Client: A phenylalanine on a target helix sits amid several of my nanobody's side chains. The target is phosphoribosylglycinamide formyltransferase 1 from an Altiarchaeales archaeon.

Target sequence: MKVHRMALAHGVKISGCTVMFVDEGKDTGPIIIQKAVPVLEDDTEDTLAERVMSAEKVAYSEALRLFGENRLQVLGDRVRILRKD

Starting nanobody: QVQLVESGGGSVQAGGSLRLSCAASGSTFSIYNMGWYRQAPGKQRELVAAILSNGGTLYADFVKGRFTISRDNAKNTVYLQMNSLKPEDTAVYYCKATRNRDGNPYSNIAYWGQGTQVTVSS

Co-folded model of the target and the binder:
């Protein structure tokens, strides 16, 4: 069962995405950005998947920008986002 | 302070591969976040790939799985393996180091290498 199908089947009202650095080819790493995505009453698997995918693209672009602005602080396995000023 | 020297650039035909290296000296390499940037004539310098002090990586969208950034803290070196090169990848490639930033205003200093030319002919 796809993640979106499970969310709809269980009546979850919030879904989302996580953008993280992948450590040395692993699929895990410190979380940089999480985006909450609402699950709407009339969502299908396809409409929820599209909303999550759109949020993922935005979050990843933001992570790249934060790196370029030197606003990512590594604290072991965690990443803190620093203020611009 | 950190000095960065890039190497491994050159000319290659489309579809080919190059491995760039960036050797760091003068400070503790392991606490630095590293990045590769590139600048083509008439364009702004753009981020290609980043690797944090804990080994986490990020890639620009245009990389599309063709490049891999890695680091070897024992050799104080960061690498960019570039595969499936395209003429659009022609640029000067720069290595960047920034200290793992804290609240100290003096920790927001980036160090740059001199760059290495990559030319991809069709």
């Amino acid at each position: 069962m796809k993640v979106h199908r499970m969310a709809l089947a269980h009546g979850v009202k919030i879904s989302g995405c996580t953008v993280m650095f992948v450590d040395e080819g692993k699929d895990t790493g410190p979380i940089i950005i999480q985006k909450a995505v609402p699950v709407l009453e009339d969502d299908t698997e396809d409409t929820l998947a599209e909303r999550v995918m759109s949020a993922e693209k935005v979050a990843y672009s933001e992570a790249l920008r934060l790196f370029g602005e030197n606003r990512l602080q590594v604290l072991g396995d965690r990443v803190r986002i620093l203020r611009k000023d | 302070q950190v000095q960065l020297v890039e190497s491994g650039g050159g000319s290659v035909q489309a579809g080919g591969s190059l491995r760039l290296s960036c050797a760091a000296s003068g400070s503790t390499f392991s606490i630095y976040n590293m990045g590769w940037y590139r600048q083509a004539p008439g364009k702004q310098r753009e981020l290609v790939a980043a690797i944090l002090s804990n080994g986490g990586t990020l890639y620009a969208d245009f990389v599309k799985g063709r490049f891999t950034i890695s680091r070897d803290n024992a050799k104080n070196t960061v690498y960019l393996q570039m595969n499936s090169l395209k003429p659009e990848d022609t640029a000067v490639y720069y290595c960047k180091a920034t200290r793992n930033r804290d609240g100290n205003p003096y920790s927001n200093i980036a160090y740059w290498g001199q760059g290495t030319q990559v030319t991809v002919s069709s």

Consultant: That is target F67, met by binder L47 in the framework and A50 and L52 in CDR2. Numbering runs sequentially along each chain. Every structure and binding effect here is computed, not measured. Each candidate mutates the parent, the best binder so far.

Client: Is N33M/G56L likely to gain or lose affinity?

Consultant: Likely to lose it. N33 in CDR1 grazes target F67, L72 and V74, while G56 in CDR2 skims target F21 to D23. The candidate has no reliable placement, so crowding is only a guess.

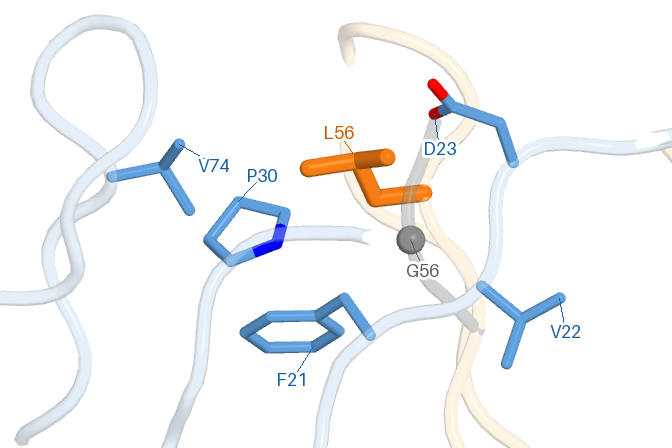
G56L near target F21, V22 and D23, with the old residue gray, the new orange and the target blue. The close-ups each come from a single predicted structure, whose polar contacts are dashed; the text goes by what most predictions agree on, which may be fewer bonds.

Client: In which direction does L52Y/T98D push binding?

Consultant: Sharply downward, by prediction. L52 nestles against target F21, F67 and V74, and T98 in CDR3 against target N70. No convincing complex remains; a hydroxyl may suit that greasy patch poorly, though the new charge could also matter.

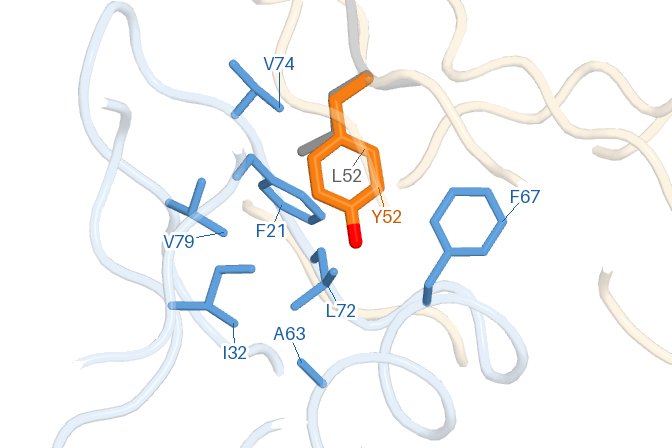
L52Y overlaid on the parent's pose, by target F21, F67 and V74.

Client: Is the interaction likely to be reinforced by L58G?

Consultant: No, likely undermined. L58 in CDR2 covers target F21, I32, Y60, A63 and L64. Glycine removes that hydrophobic side chain, and in this parent the pose becomes uncertain.

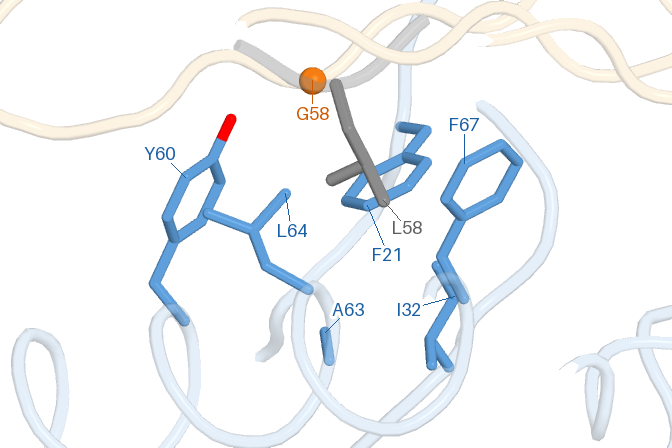
L58G beside target F21, Y60 and L64.

Client: Does T57M/R101W strengthen or weaken the complex?

Consultant: It is predicted to weaken it. T57 hydrogen-bonds to the backbone of target V22, while R101 in CDR3 bonds to target N70 and Q73. Greasier replacements may sacrifice polar contacts, but no dependable pose shows which.

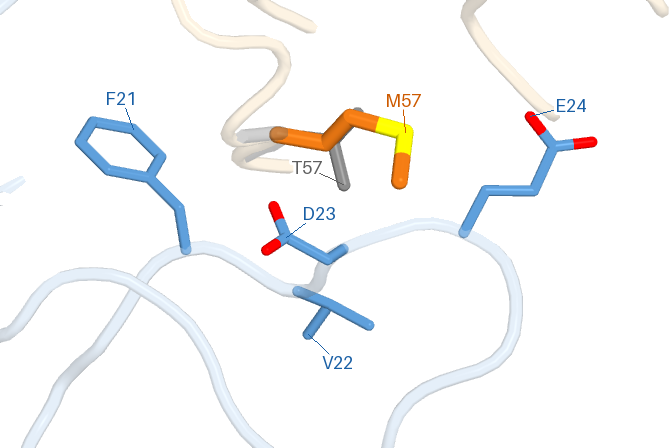
T57M beside target F21 and V22.

Client: Is G56S/Y59W an upgrade over the parent?

Consultant: No, a predicted downgrade, with no settled pose. G56 lies by the target's F21 loop, and Y59 bonds through its backbone to target Y60. Tryptophan could keep that bond, so the contacts leave the loss unexplained.

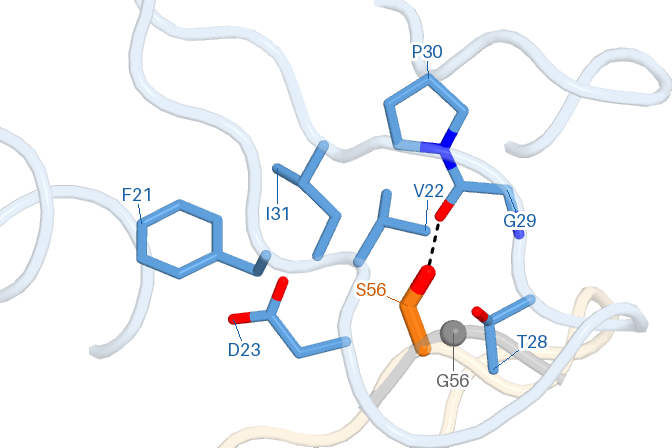
G56S near target V22, D23 and P30.

Client: Should T98L/N108Q gain or lose affinity?

Consultant: It is expected to lose. Both original CDR3 residues rest on target N70, and N108 hydrogen-bonds to it. The longer side chains may fit that amide poorly, although their placement is unclear.

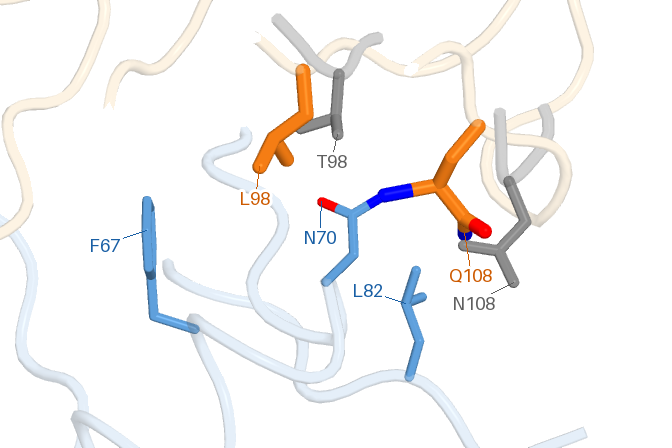
T98L/N108Q near target F67, N70 and L82.

Client: Which way does L58I/R101W move binding?

Consultant: Downward, in the model, leaving no trustworthy pose. Isoleucine shifts the branching against the target's F21 and L64 patch, and tryptophan replaces the arginine bonded to target N70. Either could be responsible.

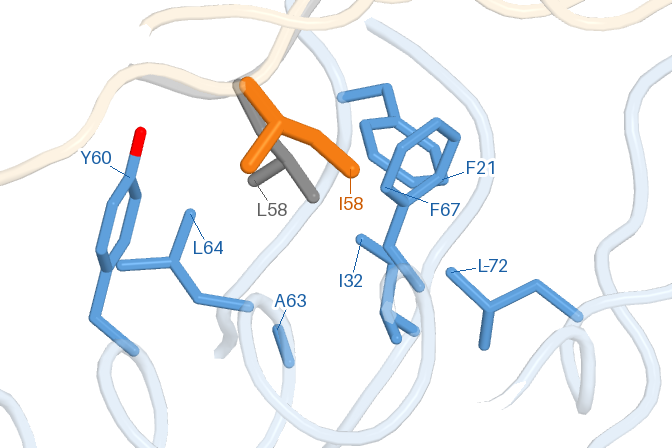
L58I overlaid on the parent's pose, by target F21, Y60 and L64.

Client: Is D102Y likely to reinforce the interaction?

Consultant: No, it probably undermines it. D102 in CDR3 only brushes target Q73, which does little to explain why the tyrosine candidate lacks a clear pose.

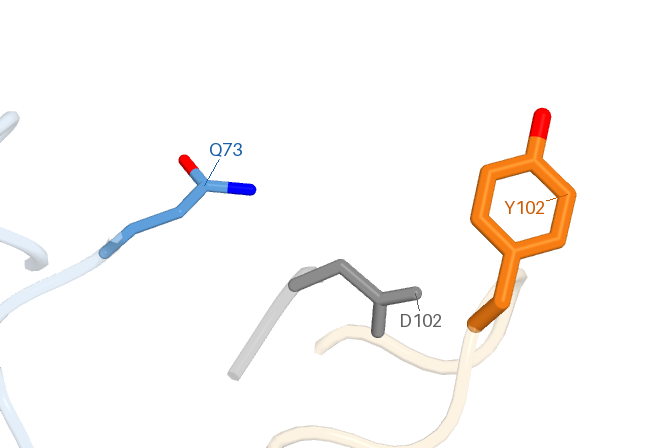
D102Y overlaid on the parent's pose, by target Q73.

Client: Does T98Q make the complex stronger or weaker?

Consultant: Stronger, as computed, and it becomes the parent. Threonine simply leans on target N70. Glutamine keeps that contact, reaches target F67 and hydrogen-bonds to its backbone, while binder R99 gains a backbone bond to target N70. Extra reach with a polar tip seems to suit this spot.

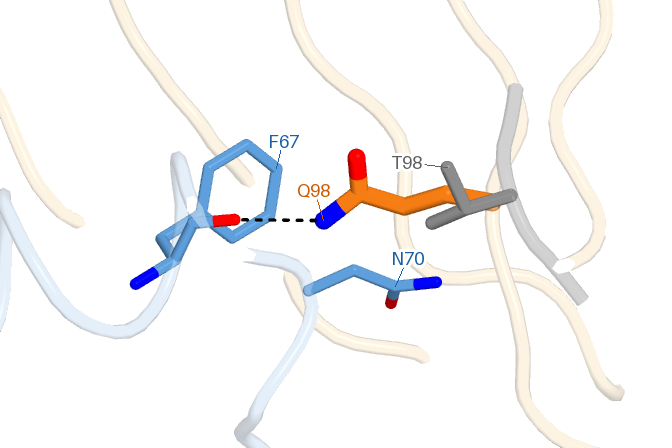
T98Q beside target F67 and N70.

Client: Does G55R/L58G count as an upgrade?

Consultant: Yes, a large predicted upgrade, and both mutations carry forward. G55 grazes target D23, and arginine also skims V22. Binder position 58 trades packing against target F21, Y60 and A63 for glancing contacts. Meanwhile L47 gains packing against target L64, and T57 a backbone bond with target V22. Perhaps CDR2 settles differently, but L58G alone loses in the starting design, so neither mutation earns sole credit.

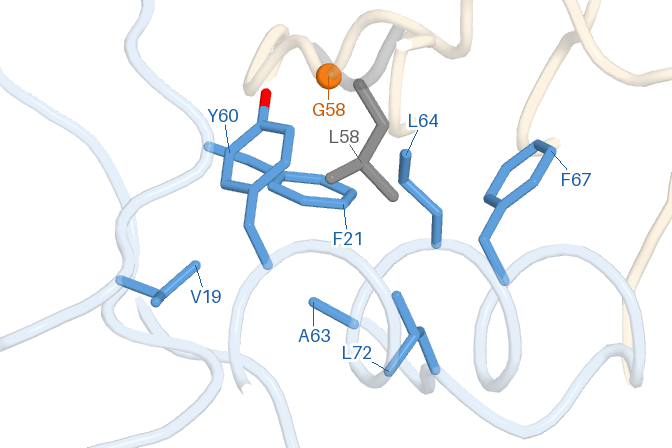
L58G beside target F21, Y60, A63 and L64.

Client: Would A50H/P105W gain or lose affinity?

Consultant: It probably loses a great deal, with no credible pose. A50 sits against target F67, where histidine may lack room. P105 in CDR3 lightly meets target L82 and R83, and tryptophan adds bulk there too.

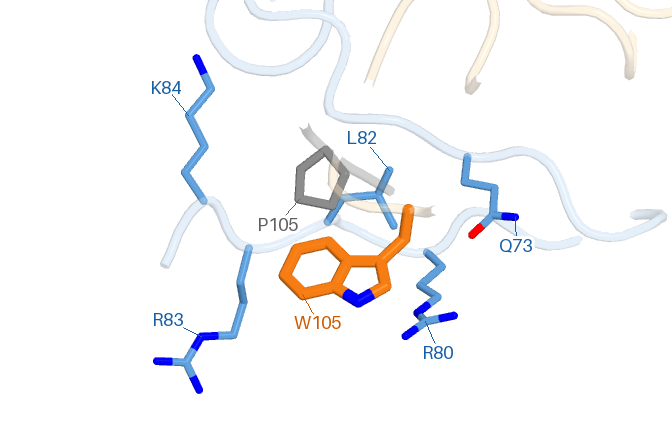
P105W overlaid on the parent's pose, by target L82 and R83.

Client: Where does G56M/N100T push binding?

Consultant: Steeply downward, by prediction. G56 skirts target F21 to D23 and P30; N100 bonds to the backbone of target N70 and contacts L82. The new pose is unresolved, but methionine may crowd the loop, or threonine miss the bond.

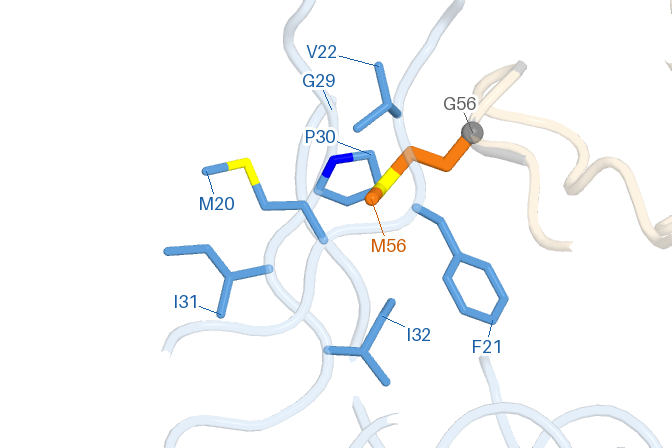
G56M overlaid on the parent's pose, by target F21, V22 and P30.

Client: Is the interaction likely to be reinforced by Y59F/N108P?

Consultant: Yes, likely reinforced, making this the parent. F59 keeps the backbone bond to target Y60, and P108, like the asparagine in its parent, hardly meets target N70. Proline might stiffen CDR3, but the contacts don't explain the gain.

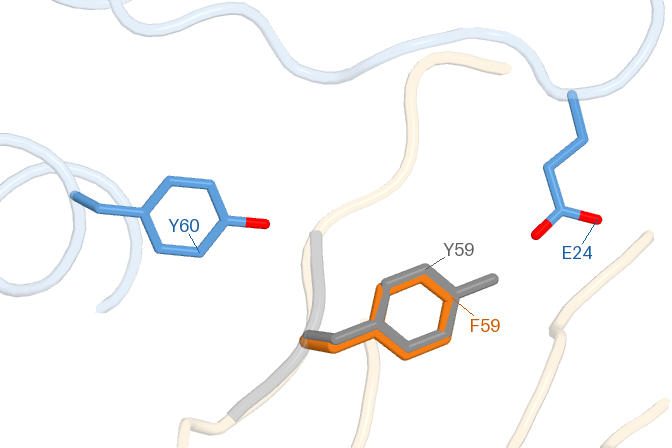
Y59F near target E24 and Y60.

Client: Does L52F/R99H strengthen or weaken the complex?

Consultant: It weakens the modelled complex greatly, and the placement becomes unreliable. Phenylalanine may overfill leucine's space among target F21, F67 and V74, while histidine could disturb R99's backbone bond to target N70.

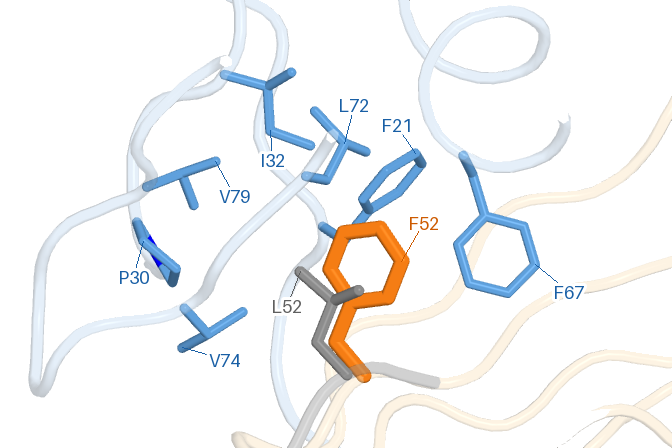
L52F among target F21, F67 and V74.

Client: Is L52G/N100P an upgrade for binding?

Consultant: No, a severe predicted downgrade, without a firm pose. Glycine strips the side chain from that same hydrophobic patch. Proline may also distort CDR3 where N100 rests on target L82.

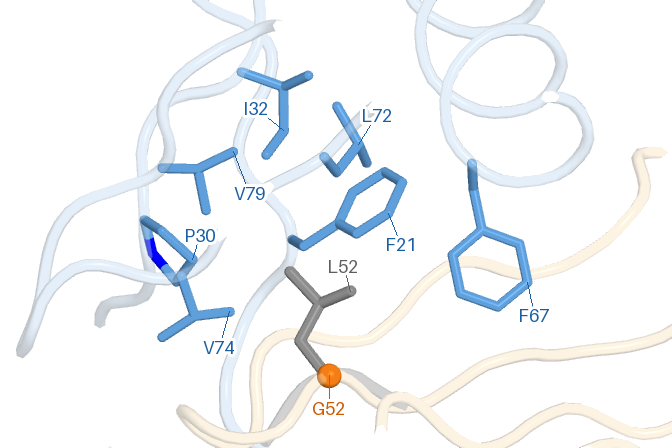
L52G overlaid on the parent's pose, by target F21, F67 and V74.

Client: Is F59L/Y106V likely to gain or lose affinity?

Consultant: Likely to lose it. L59 retains the backbone bond to target Y60, but V106 gives up tyrosine's faint contact with target K84 and D85. Binder N100 shifts from target L82 to V74, and binder R101 takes its place. Either missing ring might matter; the contacts don't decide it.

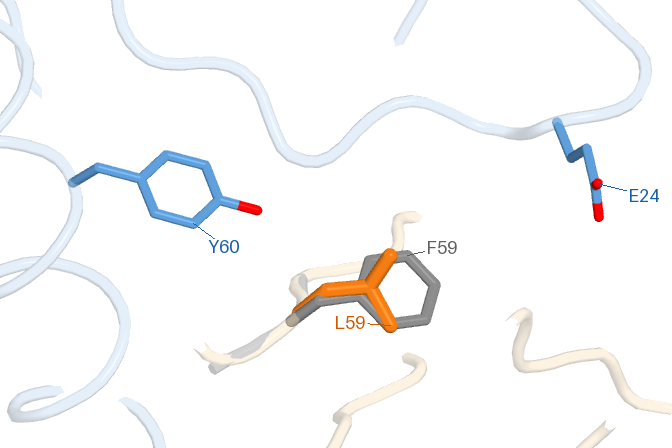
F59L near target E24 and Y60.

Client: In which direction does R55G/Q98T push binding?

Consultant: Far downward, as computed, with no secure pose. Threonine presumably cannot make glutamine's bond to target F67, consistent with T98Q alone. Removing the arginine near target V22 and D23 may contribute.

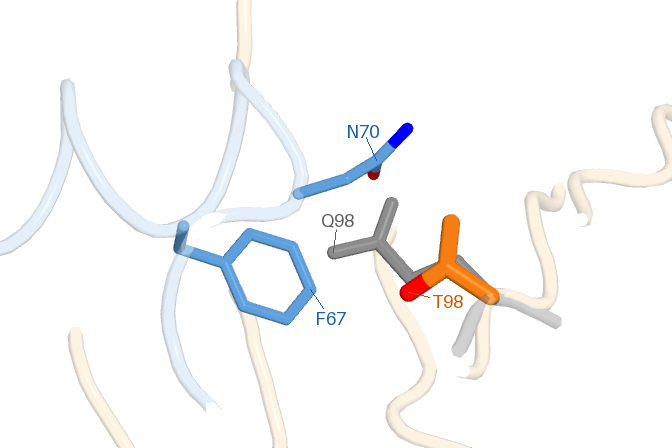
Q98T beside target F67 and N70.

Client: Does G58L/F59Y leave the complex stronger or weaker?

Consultant: Much weaker, by prediction, and its geometry is uncertain. G58 just skims target F21, Y60 and L64, and F59's backbone bond needs no particular ring. Leucine may now obstruct the fit, despite outperforming glycine in the starting design, but its effect isn't isolated.

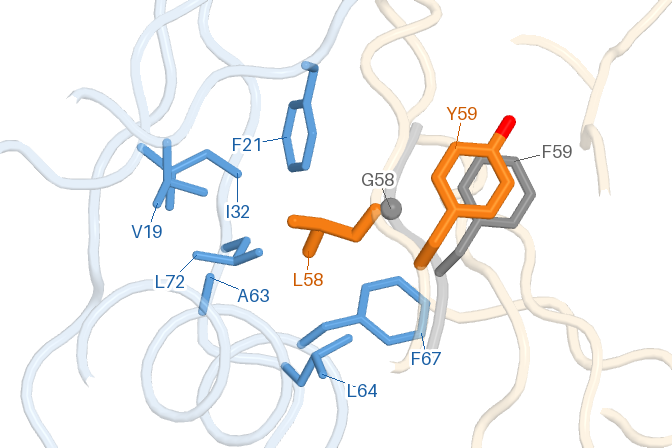
G58L/F59Y near target F21, A63 and L64.

Client: Which design comes out best?

Consultant: The one carrying G55R/L58G/Y59F/T98Q/N108P, predicted to bind far better than the start, with a confidently modelled interface.

Its sequence: QVQLVESGGGSVQAGGSLRLSCAASGSTFSIYNMGWYRQAPGKQRELVAAILSNRGTGFADFVKGRFTISRDNAKNTVYLQMNSLKPEDTAVYYCKAQRNRDGNPYSPIAYWGQGTQVTVSS

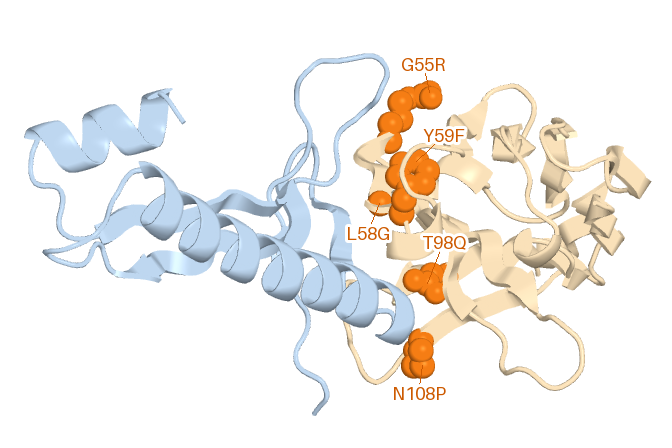
The whole complex, target pale blue and binder pale orange, with G55R/L58G/Y59F/T98Q/N108P as orange spheres.

Client: So what does this target want from a binder?

Consultant: The predictions favor modest hydrophobic side chains, binder L47, A50 and L52, around target F67, with L52 also covering target F21 and V74. Around them, neutral polar side chains bond to the target's backbone: binder N33 to L72, N54 to G76, T57 to V22 and Q98 to F67. That glutamine is the only gain traced to a single mutation. The backbones of binder T57, F59 and R99 add further bonds.

They also favor binder R55 with G58, and F59 with P108, as pairs, and keeping glycine at 56. They disfavor resizing L52 or enlarging A50, though that evidence comes from paired mutations. Position 58 is best judged in context, since glycine there appears in both a predicted loss and a large predicted gain.